The target is a DUF6314 domain-containing protein from Pseudooceanicola.

Target sequence: MNLNDFEGIWALERQVSNAIGPDAVFAGHARFVQDEEGLILTEEGRMTIEGQVPMQGVRQYLWRQEGADIVVLFDDGRFFHRFHPDGTPEAGHDCAPDVYQVAYDFTAWPVWTARWQVVGPRKDYLMTSRYTRA

Starting nanobody, numbered sequentially along the chain: QVQLQESGGGLVQAGGSLRLSCKASGISTIFSQMTWYRQAPGKERELVALILSDGFQFTVDSVKGRFTISRDNVQNTVYLEMNNLKPEDTAVYYCNAQDYDEPDDYWGQGTQVTVSS

The two are predicted to dock like this:
């Protein structure tokens, strides 16, 4: 696959298993829209955290094609991680003092998942995201 | 020492807009979380919106589609853009900040928002 295969709207379901805080669920959509250099990913949805009022959440990343790889940048252009969009690629990002690790699974395309493990002094959670065509 | 100063409040007619600012001083790093709360007379303080250090933004249902939180890391300032204001939005708005390594939150002194019908 390449960057353009992601373009469009995806239903997004996400679960957060938190070792040092409350668990959460998120349901919404991921939208990949073209910009001048690739795609802008916008995730929007409803976050439900145990014992808290529900909230509307939004975040953005920039996705860029570099050769056979996809490079993911934060919305301000700083590097986040890169991966090969096939099979079950893994990547990491050190944002000291926190460490981020992701495992993607593209083997059931167009259904795909991202599994994030985030560990740091005040963070210890597993976030599993499932994307399906909307 | 860390200080938070809210500004941008005032009197506005229903349907109008305001932009609140929260400027942090006394620290050179970004906070892990910045949050806007509000408190109307006779009511408990309530969360309105928050933004995480990675830019993830959250808002409560009562202001969904009307309020947007954002951050300018160069200015160490967090904003609350408030559109289509309603009389029930009348409150003192407080900025709150959490640091990665500190156990205590920081609070501003608040800015009054009054929405007339």
């Amino acid at each position: 696959m390449n960057l353009n295969d992601f373009e469009g709207i995806w239903a997004l379901e996400r679960q957060v298993s938190n070792a040092i805080g409350p668990d959460a669920v998120f349901a919404g959509h991921a939208r990949f829209v073209q910009d001048e250099e690739g795609l802008i990913l916008t995730e929007e949805g409803r976050m439900t955290i145990e014992g808290q009022v529900p909230m509307q959440g939004v975040r953005q990343y920039l996705w860029r094609q570099e050769g056979a790889d996809i490079v993911v940048l934060f919305d301000d252009g700083r590097f986040f991680h890169r991966f090969h969009p096939d099979g079950t690629p893994e990547a990491g990002h050190d944002c000291a003092p926190d460490v981020y690790q992701v495992a993607y699974d593209f083997t059931a395309w167009p259904v795909w998942t991202a599994r994030w493990q985030v560990v740091g002094p005040r963070k210890d959670y597993l976030m599993t995201s499932r994307y399906t065509r909307a | 020492q860390v200080q938070l100063q809210e500004s941008g409040g005032g009197l506005v007619q229903a349907g109008g807009s305001l932009r609140l600012s929260c400027k942090a001083s006394g620290i050179s790093t970004i906070f892990s979380q910045m949050t806007w709360y509000r408190q109307a007379p006779g009511k408990e303080r309530e969360l309105v919106a928050l933004i995480l250090s990675d830019g993830f933004q959250f808002t409560v249902d009562s202001v969904k589609g009307r309020f947007t939180i954002s951050r300018d890391n160069v200015q160490n300032t967090v904003y609350l853009e408030m559109n289509n204001l309603k009389p029930e939005d009348t409150a003192v708005y407080y900025c709150n900040a959490q640091d990665y390594d500190e156990p205590d939150d920081y609070w501003g002194q608040g800015t009054q928002v009054t929405v007339s019908s």

All structures and binding changes here are computed predictions, not measurements.

## Trial 1: F56D

The F56D change is predicted to hurt binding. In CDR2, the binder's Phe56 lies across a target strand at Gly57, Val58 and Arg59. Aspartate forms a salt bridge with Arg59 but gives up the rest, suggesting that covering the strand matters more than pairing the charge.

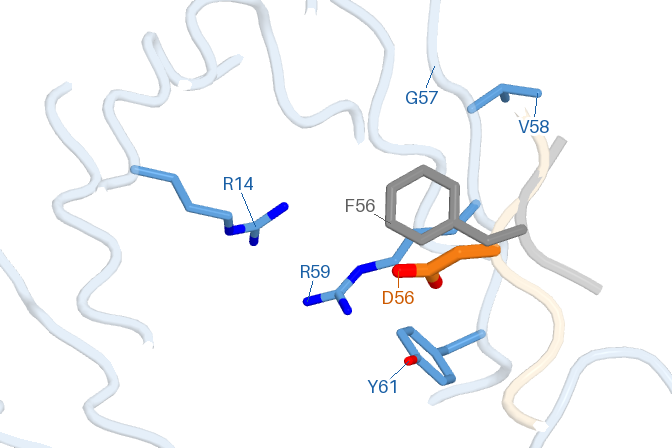
F56D near target Arg14, Gly57, Val58, Arg59 and Tyr61, with old side chains gray, new ones orange and target residues blue. Throughout, dashed lines are the polar contacts of just the one model drawn; the text follows the consensus of the predictions, so the two can differ.

## Trial 2: F58V and T59V

The F58V/T59V variant's predicted binding roughly parallels the parent sequence's. The binder's Phe58 covers target Met47, Met55 and Gly57, while the smaller valine reaches only Met55. Val59 keeps threonine's backbone hydrogen bond with target Gln56. New contacts may compensate, including a salt bridge from binder Asp54 to target Arg59.

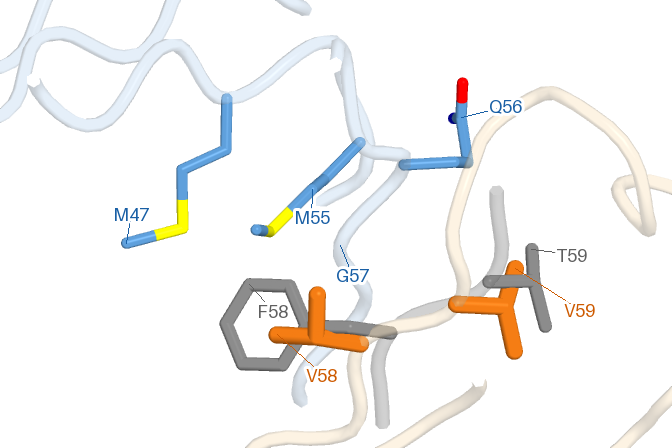
F58V and T59V beside target Met47, Met55, Gln56 and Gly57.

## Trial 3: G55Y

Binding-wise, the G55Y variant is predicted to be severely impaired. The binder's Gly55 only grazes target Val58, yet with tyrosine there the nanobody has no reliable placement. The loop may lack room for a ring, or need glycine's backbone flexibility.

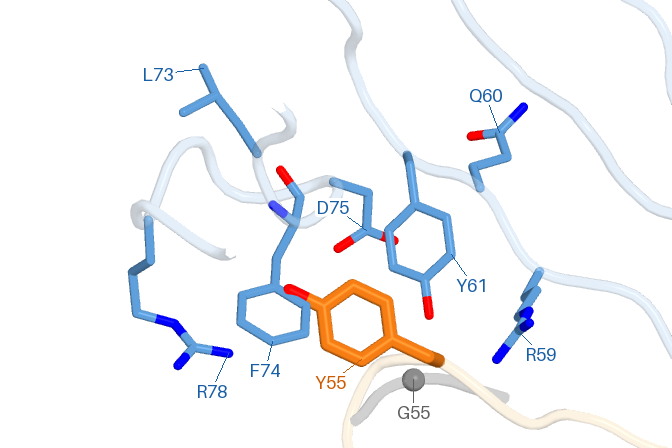
G55Y overlaid on the earlier pose, near target Arg59, Tyr61 and Phe74.

## Trial 4: D99L

With D99L, predicted binding holds about steady. In CDR3, both Asp99 and its replacement hydrogen-bond to target Arg122 through the backbone, which probably explains why the charge is dispensable.

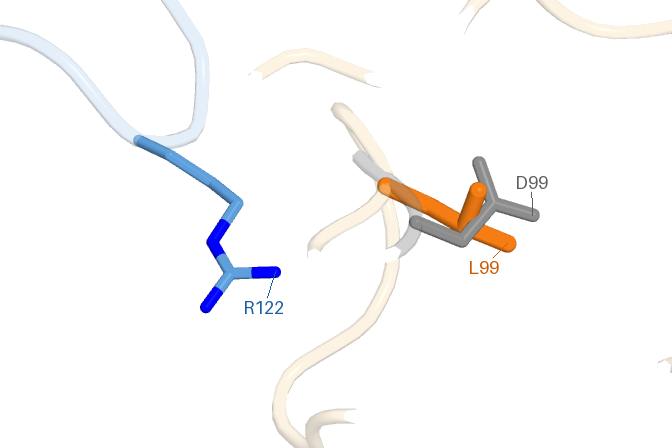
D99L beside target Arg122.

## Trial 5: Y100W

The Y100W change is roughly neutral for predicted binding. The binder's Tyr100 makes a backbone hydrogen bond to target Arg122. In a shifted pose, tryptophan instead meets target Val16, Asn18 and Tyr125 and bonds to Gly21's backbone. Binder Asp99 also loses Arg122, so gains and losses may cancel.

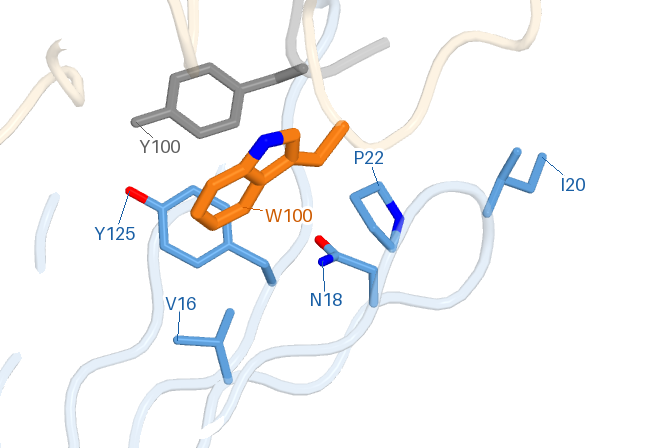
Y100W near target Val16, Asn18 and Tyr125, with the old binder overlaid on the new pose.

## Trial 6: F56M and F58I

The F56M/F58I variant far outperforms the parent sequence in predicted binding. The binder's Met56 retains target Gly57, Val58 and Arg59, while Ile58 keeps Met47 and Met55 but leaves Gly57. Binder Asp54 gains a salt bridge with target Arg59 and a backbone hydrogen bond to Tyr61, and binder Val60 reaches target Val53.

Replacing the rings with slimmer hydrophobic side chains may let CDR2 settle against the strand, though neither mutation can be credited alone. This variant becomes the parent sequence.

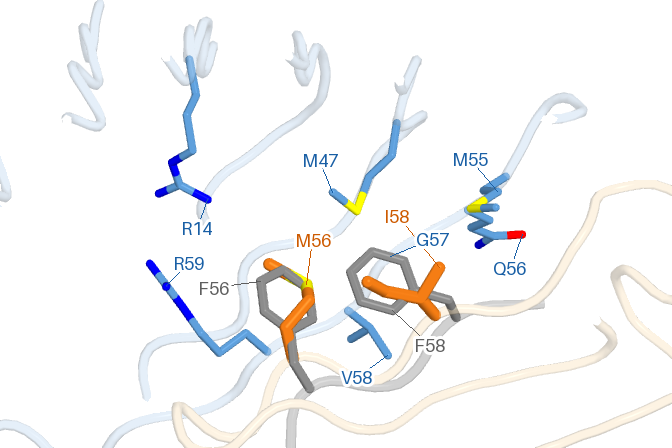
F56M and F58I against target Met47 and the strand from Met55 to Arg59.

## Trial 7: G55R and T59D

Binding-wise, the G55R/T59D variant is predicted to be much weaker. The binder's Gly55 brushes target Val58 and Arg59, and Thr59 bonds to target Gln56's backbone, but the variant has no dependable pose. Losing glycine could suffice, as with G55Y, although the aspartate may contribute.

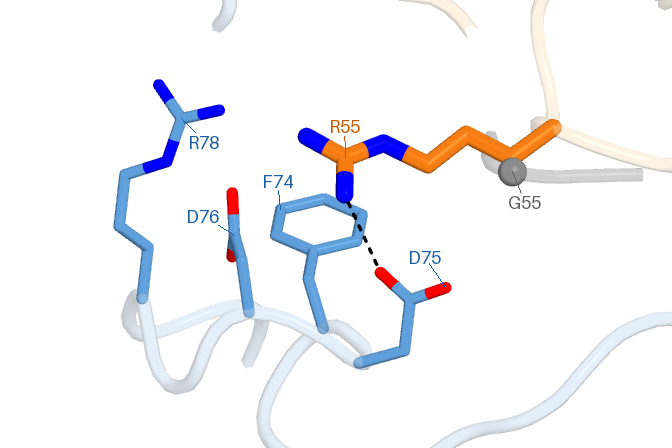
G55R near target Phe74, Asp75, Asp76 and Arg78.

## Trial 8: I58H

For I58H, predicted binding worsens sharply. The binder's Ile58 rests against target Met47 and Met55, whereas histidine leaves the docking uncertain. Phenylalanine fits here in the starting design, so polarity is a likelier problem than size.

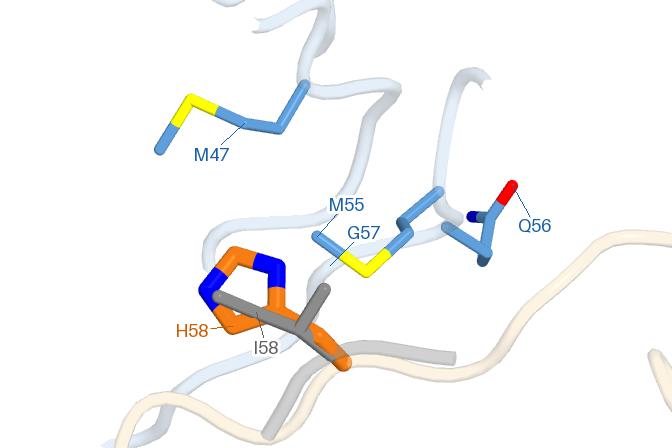
I58H beside target Met47, Met55, Gln56 and Gly57.

## Trial 9: S53R and Q57Y

The S53R/Q57Y change is predicted to hurt binding badly. The binder's Ser53 hydrogen-bonds to target Asp98, Tyr100 and Lys123, while Gln57 pairs backbones with target Val58. No convincing pose emerges for the variant. Arginine could crowd serine's polar niche and repel Lys123, but the tyrosine may also be responsible.

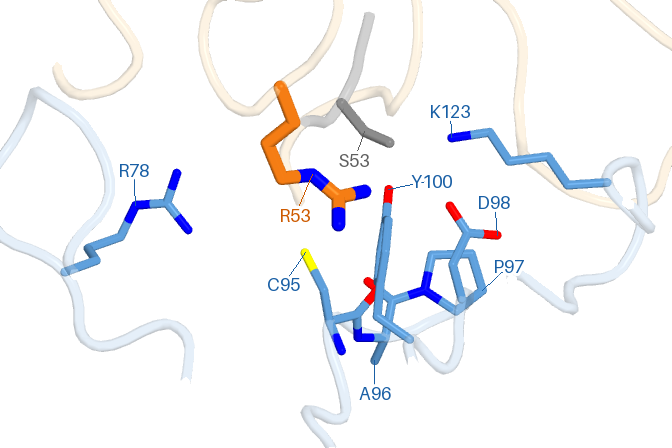
S53R overlaid on the earlier pose, near target Asp98, Tyr100 and Lys123.

## Trial 10: F31L

The F31L variant about matches the parent sequence in predicted binding. In CDR1, Phe31 sits against target Cys95, while leucine only skims Cys95 and Ala96. New backbone hydrogen bonds from binder Glu102 and Pro103 to target Arg122 may offset both the looser fit and binder Arg71's approach to the like-charged target Arg78.

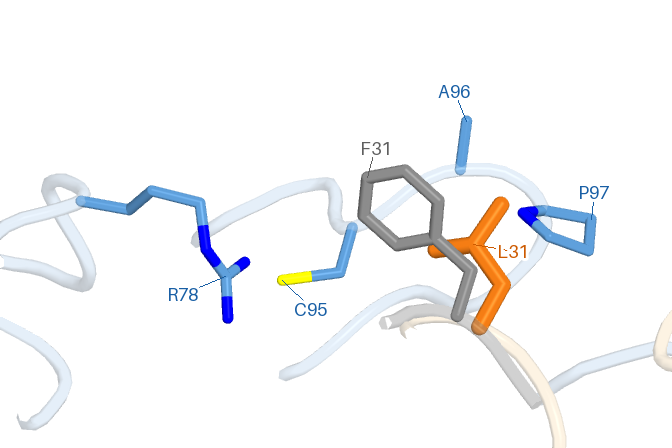
F31L near target Arg78, Cys95, Ala96 and Pro97.

## Trial 11: T59W

Binding-wise, the T59W variant is predicted to be impaired. Tryptophan keeps the backbone bond to target Gln56 and adds contact along Gln56, Gly57 and Val58. Despite other gains, however, binder Met56 loses target Val58, and the hydrogen bonds from binder Asp54 and Asn73 to target Tyr61 and Asp76, respectively, disappear. The bulky ring seems to unsettle the surrounding fit.

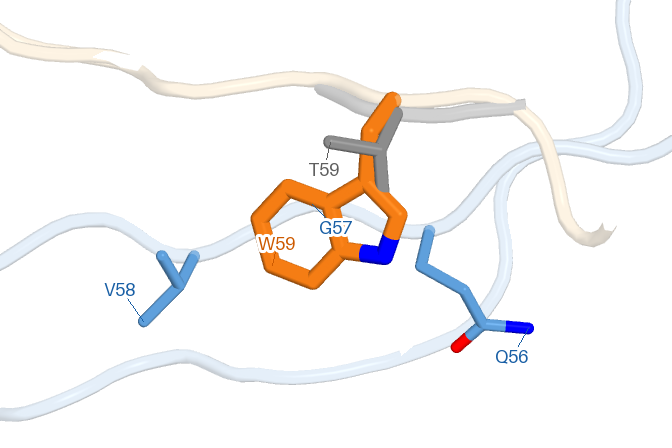
T59W along target Gln56, Gly57 and Val58.

## Trial 12: Q57I and I58T

With Q57I and I58T together, predicted binding declines. The binder's Ile57 preserves glutamine's contacts with target Val58, and Thr58 still touches target Met47 and Met55, adding Gly57. But the pose shifts: CDR1 gains contacts while binder Val60 and Asp61 lose target Val53 and Pro54. A hydroxyl may suit the methionines poorly, though its effect is not isolated.

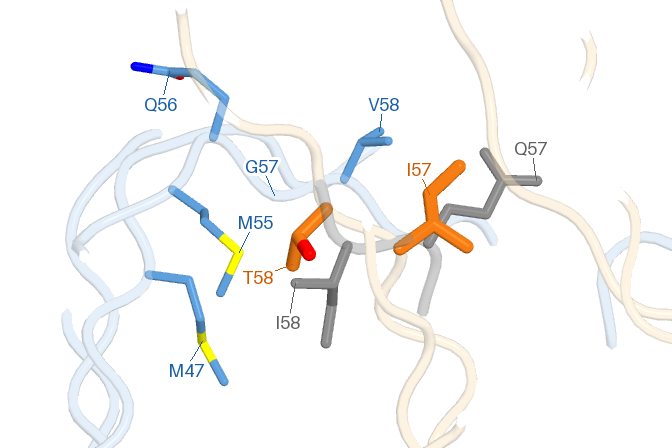
Q57I and I58T beside target Met47 and Met55 through Val58.

## Trial 13: D99S and Y100H

The D99S/Y100H change is predicted to help binding. In the parent sequence, the binder's Asp99 scarcely reaches target Arg122, and its Tyr100 leans on target Pro97 and Pro121. Ser99 restores the backbone hydrogen bond to Arg122, while His100 nestles against target Cys95, Pro97 and Asp98, hydrogen-bonding to the last. Binder Glu102's backbone also engages Arg122.

These smaller polar residues may seat CDR3 better against the target's loops. Both carry forward into the parent sequence.

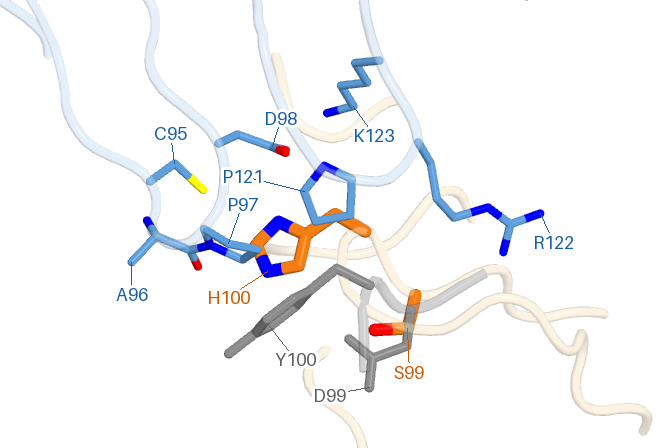
D99S and Y100H near target Cys95, Pro97, Asp98 and Arg122.

## Trial 14: D54N and M56Y

The D54N/M56Y variant falls far short of the parent sequence in predicted binding. The nanobody docks differently, with Asn54 trading aspartate's links to target Arg59 and Tyr61 for a hydrogen bond to Gln60. Tyr56 finds no consistent contact in place of methionine's hold on the strand. Either the lost charge or the larger, hydroxyl-bearing side chain could be the cause.

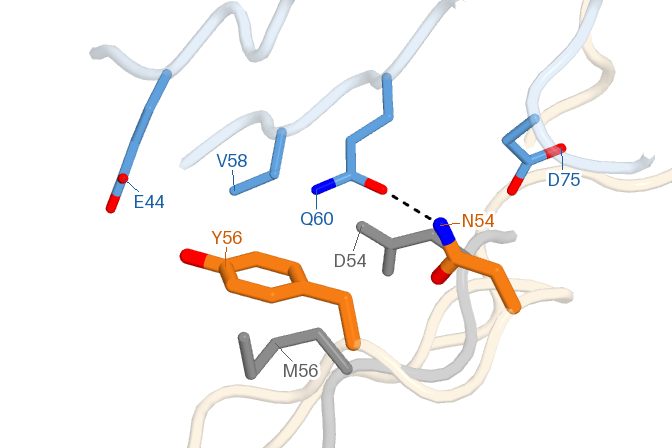
D54N and M56Y near target Glu44, Val58, Gln60 and Asp75, with the old binder overlaid on the new pose.

## Trial 15: I30F

Binding-wise, the I30F variant is predicted to be improved, and the mutation is kept. In CDR1, Ile30 hardly reaches target Arg78, but phenylalanine lies against both Arg78 and Phe74. The binder's neighboring Phe31 gains target Phe74, His93 and Tyr100. This aromatic cluster apparently outweighs CDR3's losses, which include binder His100's hydrogen bond to target Asp98.

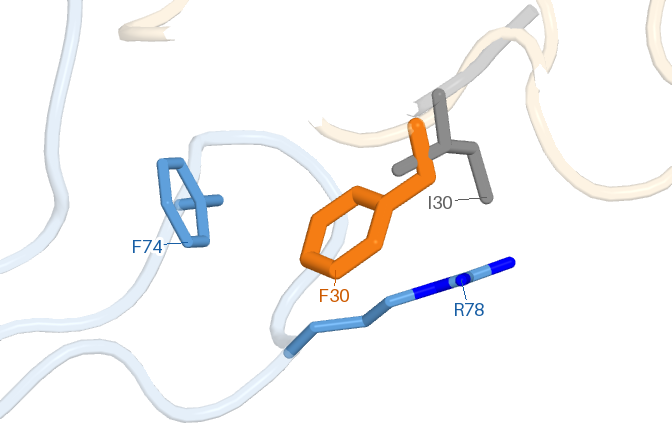
I30F beside target Phe74 and Arg78.

## What this target wants

The best design combines I30F, F56M, F58I, D99S and Y100H, and is predicted to bind far better than the starting nanobody.

Final sequence: QVQLQESGGGLVQAGGSLRLSCKASGISTFFSQMTWYRQAPGKERELVALILSDGMQITVDSVKGRFTISRDNVQNTVYLEMNNLKPEDTAVYYCNAQSHDEPDDYWGQGTQVTVSS

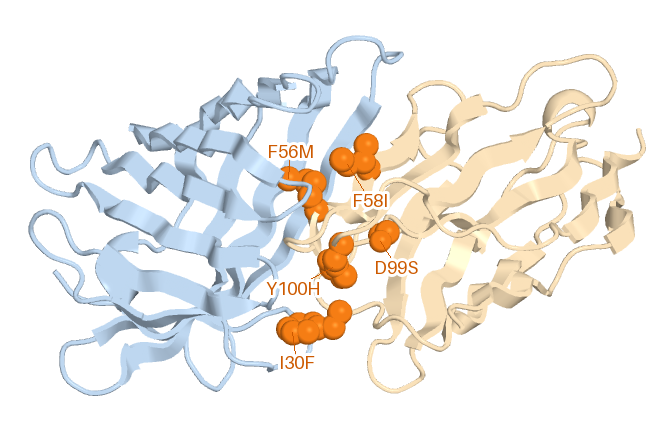
The final complex, with the target pale blue, the binder pale orange and the changed side chains as orange spheres.

The predictions favor a CDR2 that runs along the target's Met55–Arg59 strand, held by backbone hydrogen bonds from binder positions 57 and 59. Position 56 suits a hydrophobic side chain over the strand, and position 58 needs one against target Met47 and Met55; methionine and isoleucine make the best pair tried. Around them, the favored design keeps a small polar Ser53, Gly55, and Asp54 and Asp61 opposite target Arg59 and Arg46, respectively.

In CDR1, the predictions favor phenylalanine at 30, joining Phe31 against the aromatic patch around target Phe74. CDR3 is more tolerant, perhaps because it holds target Arg122 largely through its backbone, and does best with serine and histidine at 99 and 100.

The modelled results argue against large residues at binder positions 55 and 59, a negative charge at 56 and polar side chains at 58. Enlarging Ser53 or neutralizing Asp54 also looks risky, although each was tried only alongside another mutation.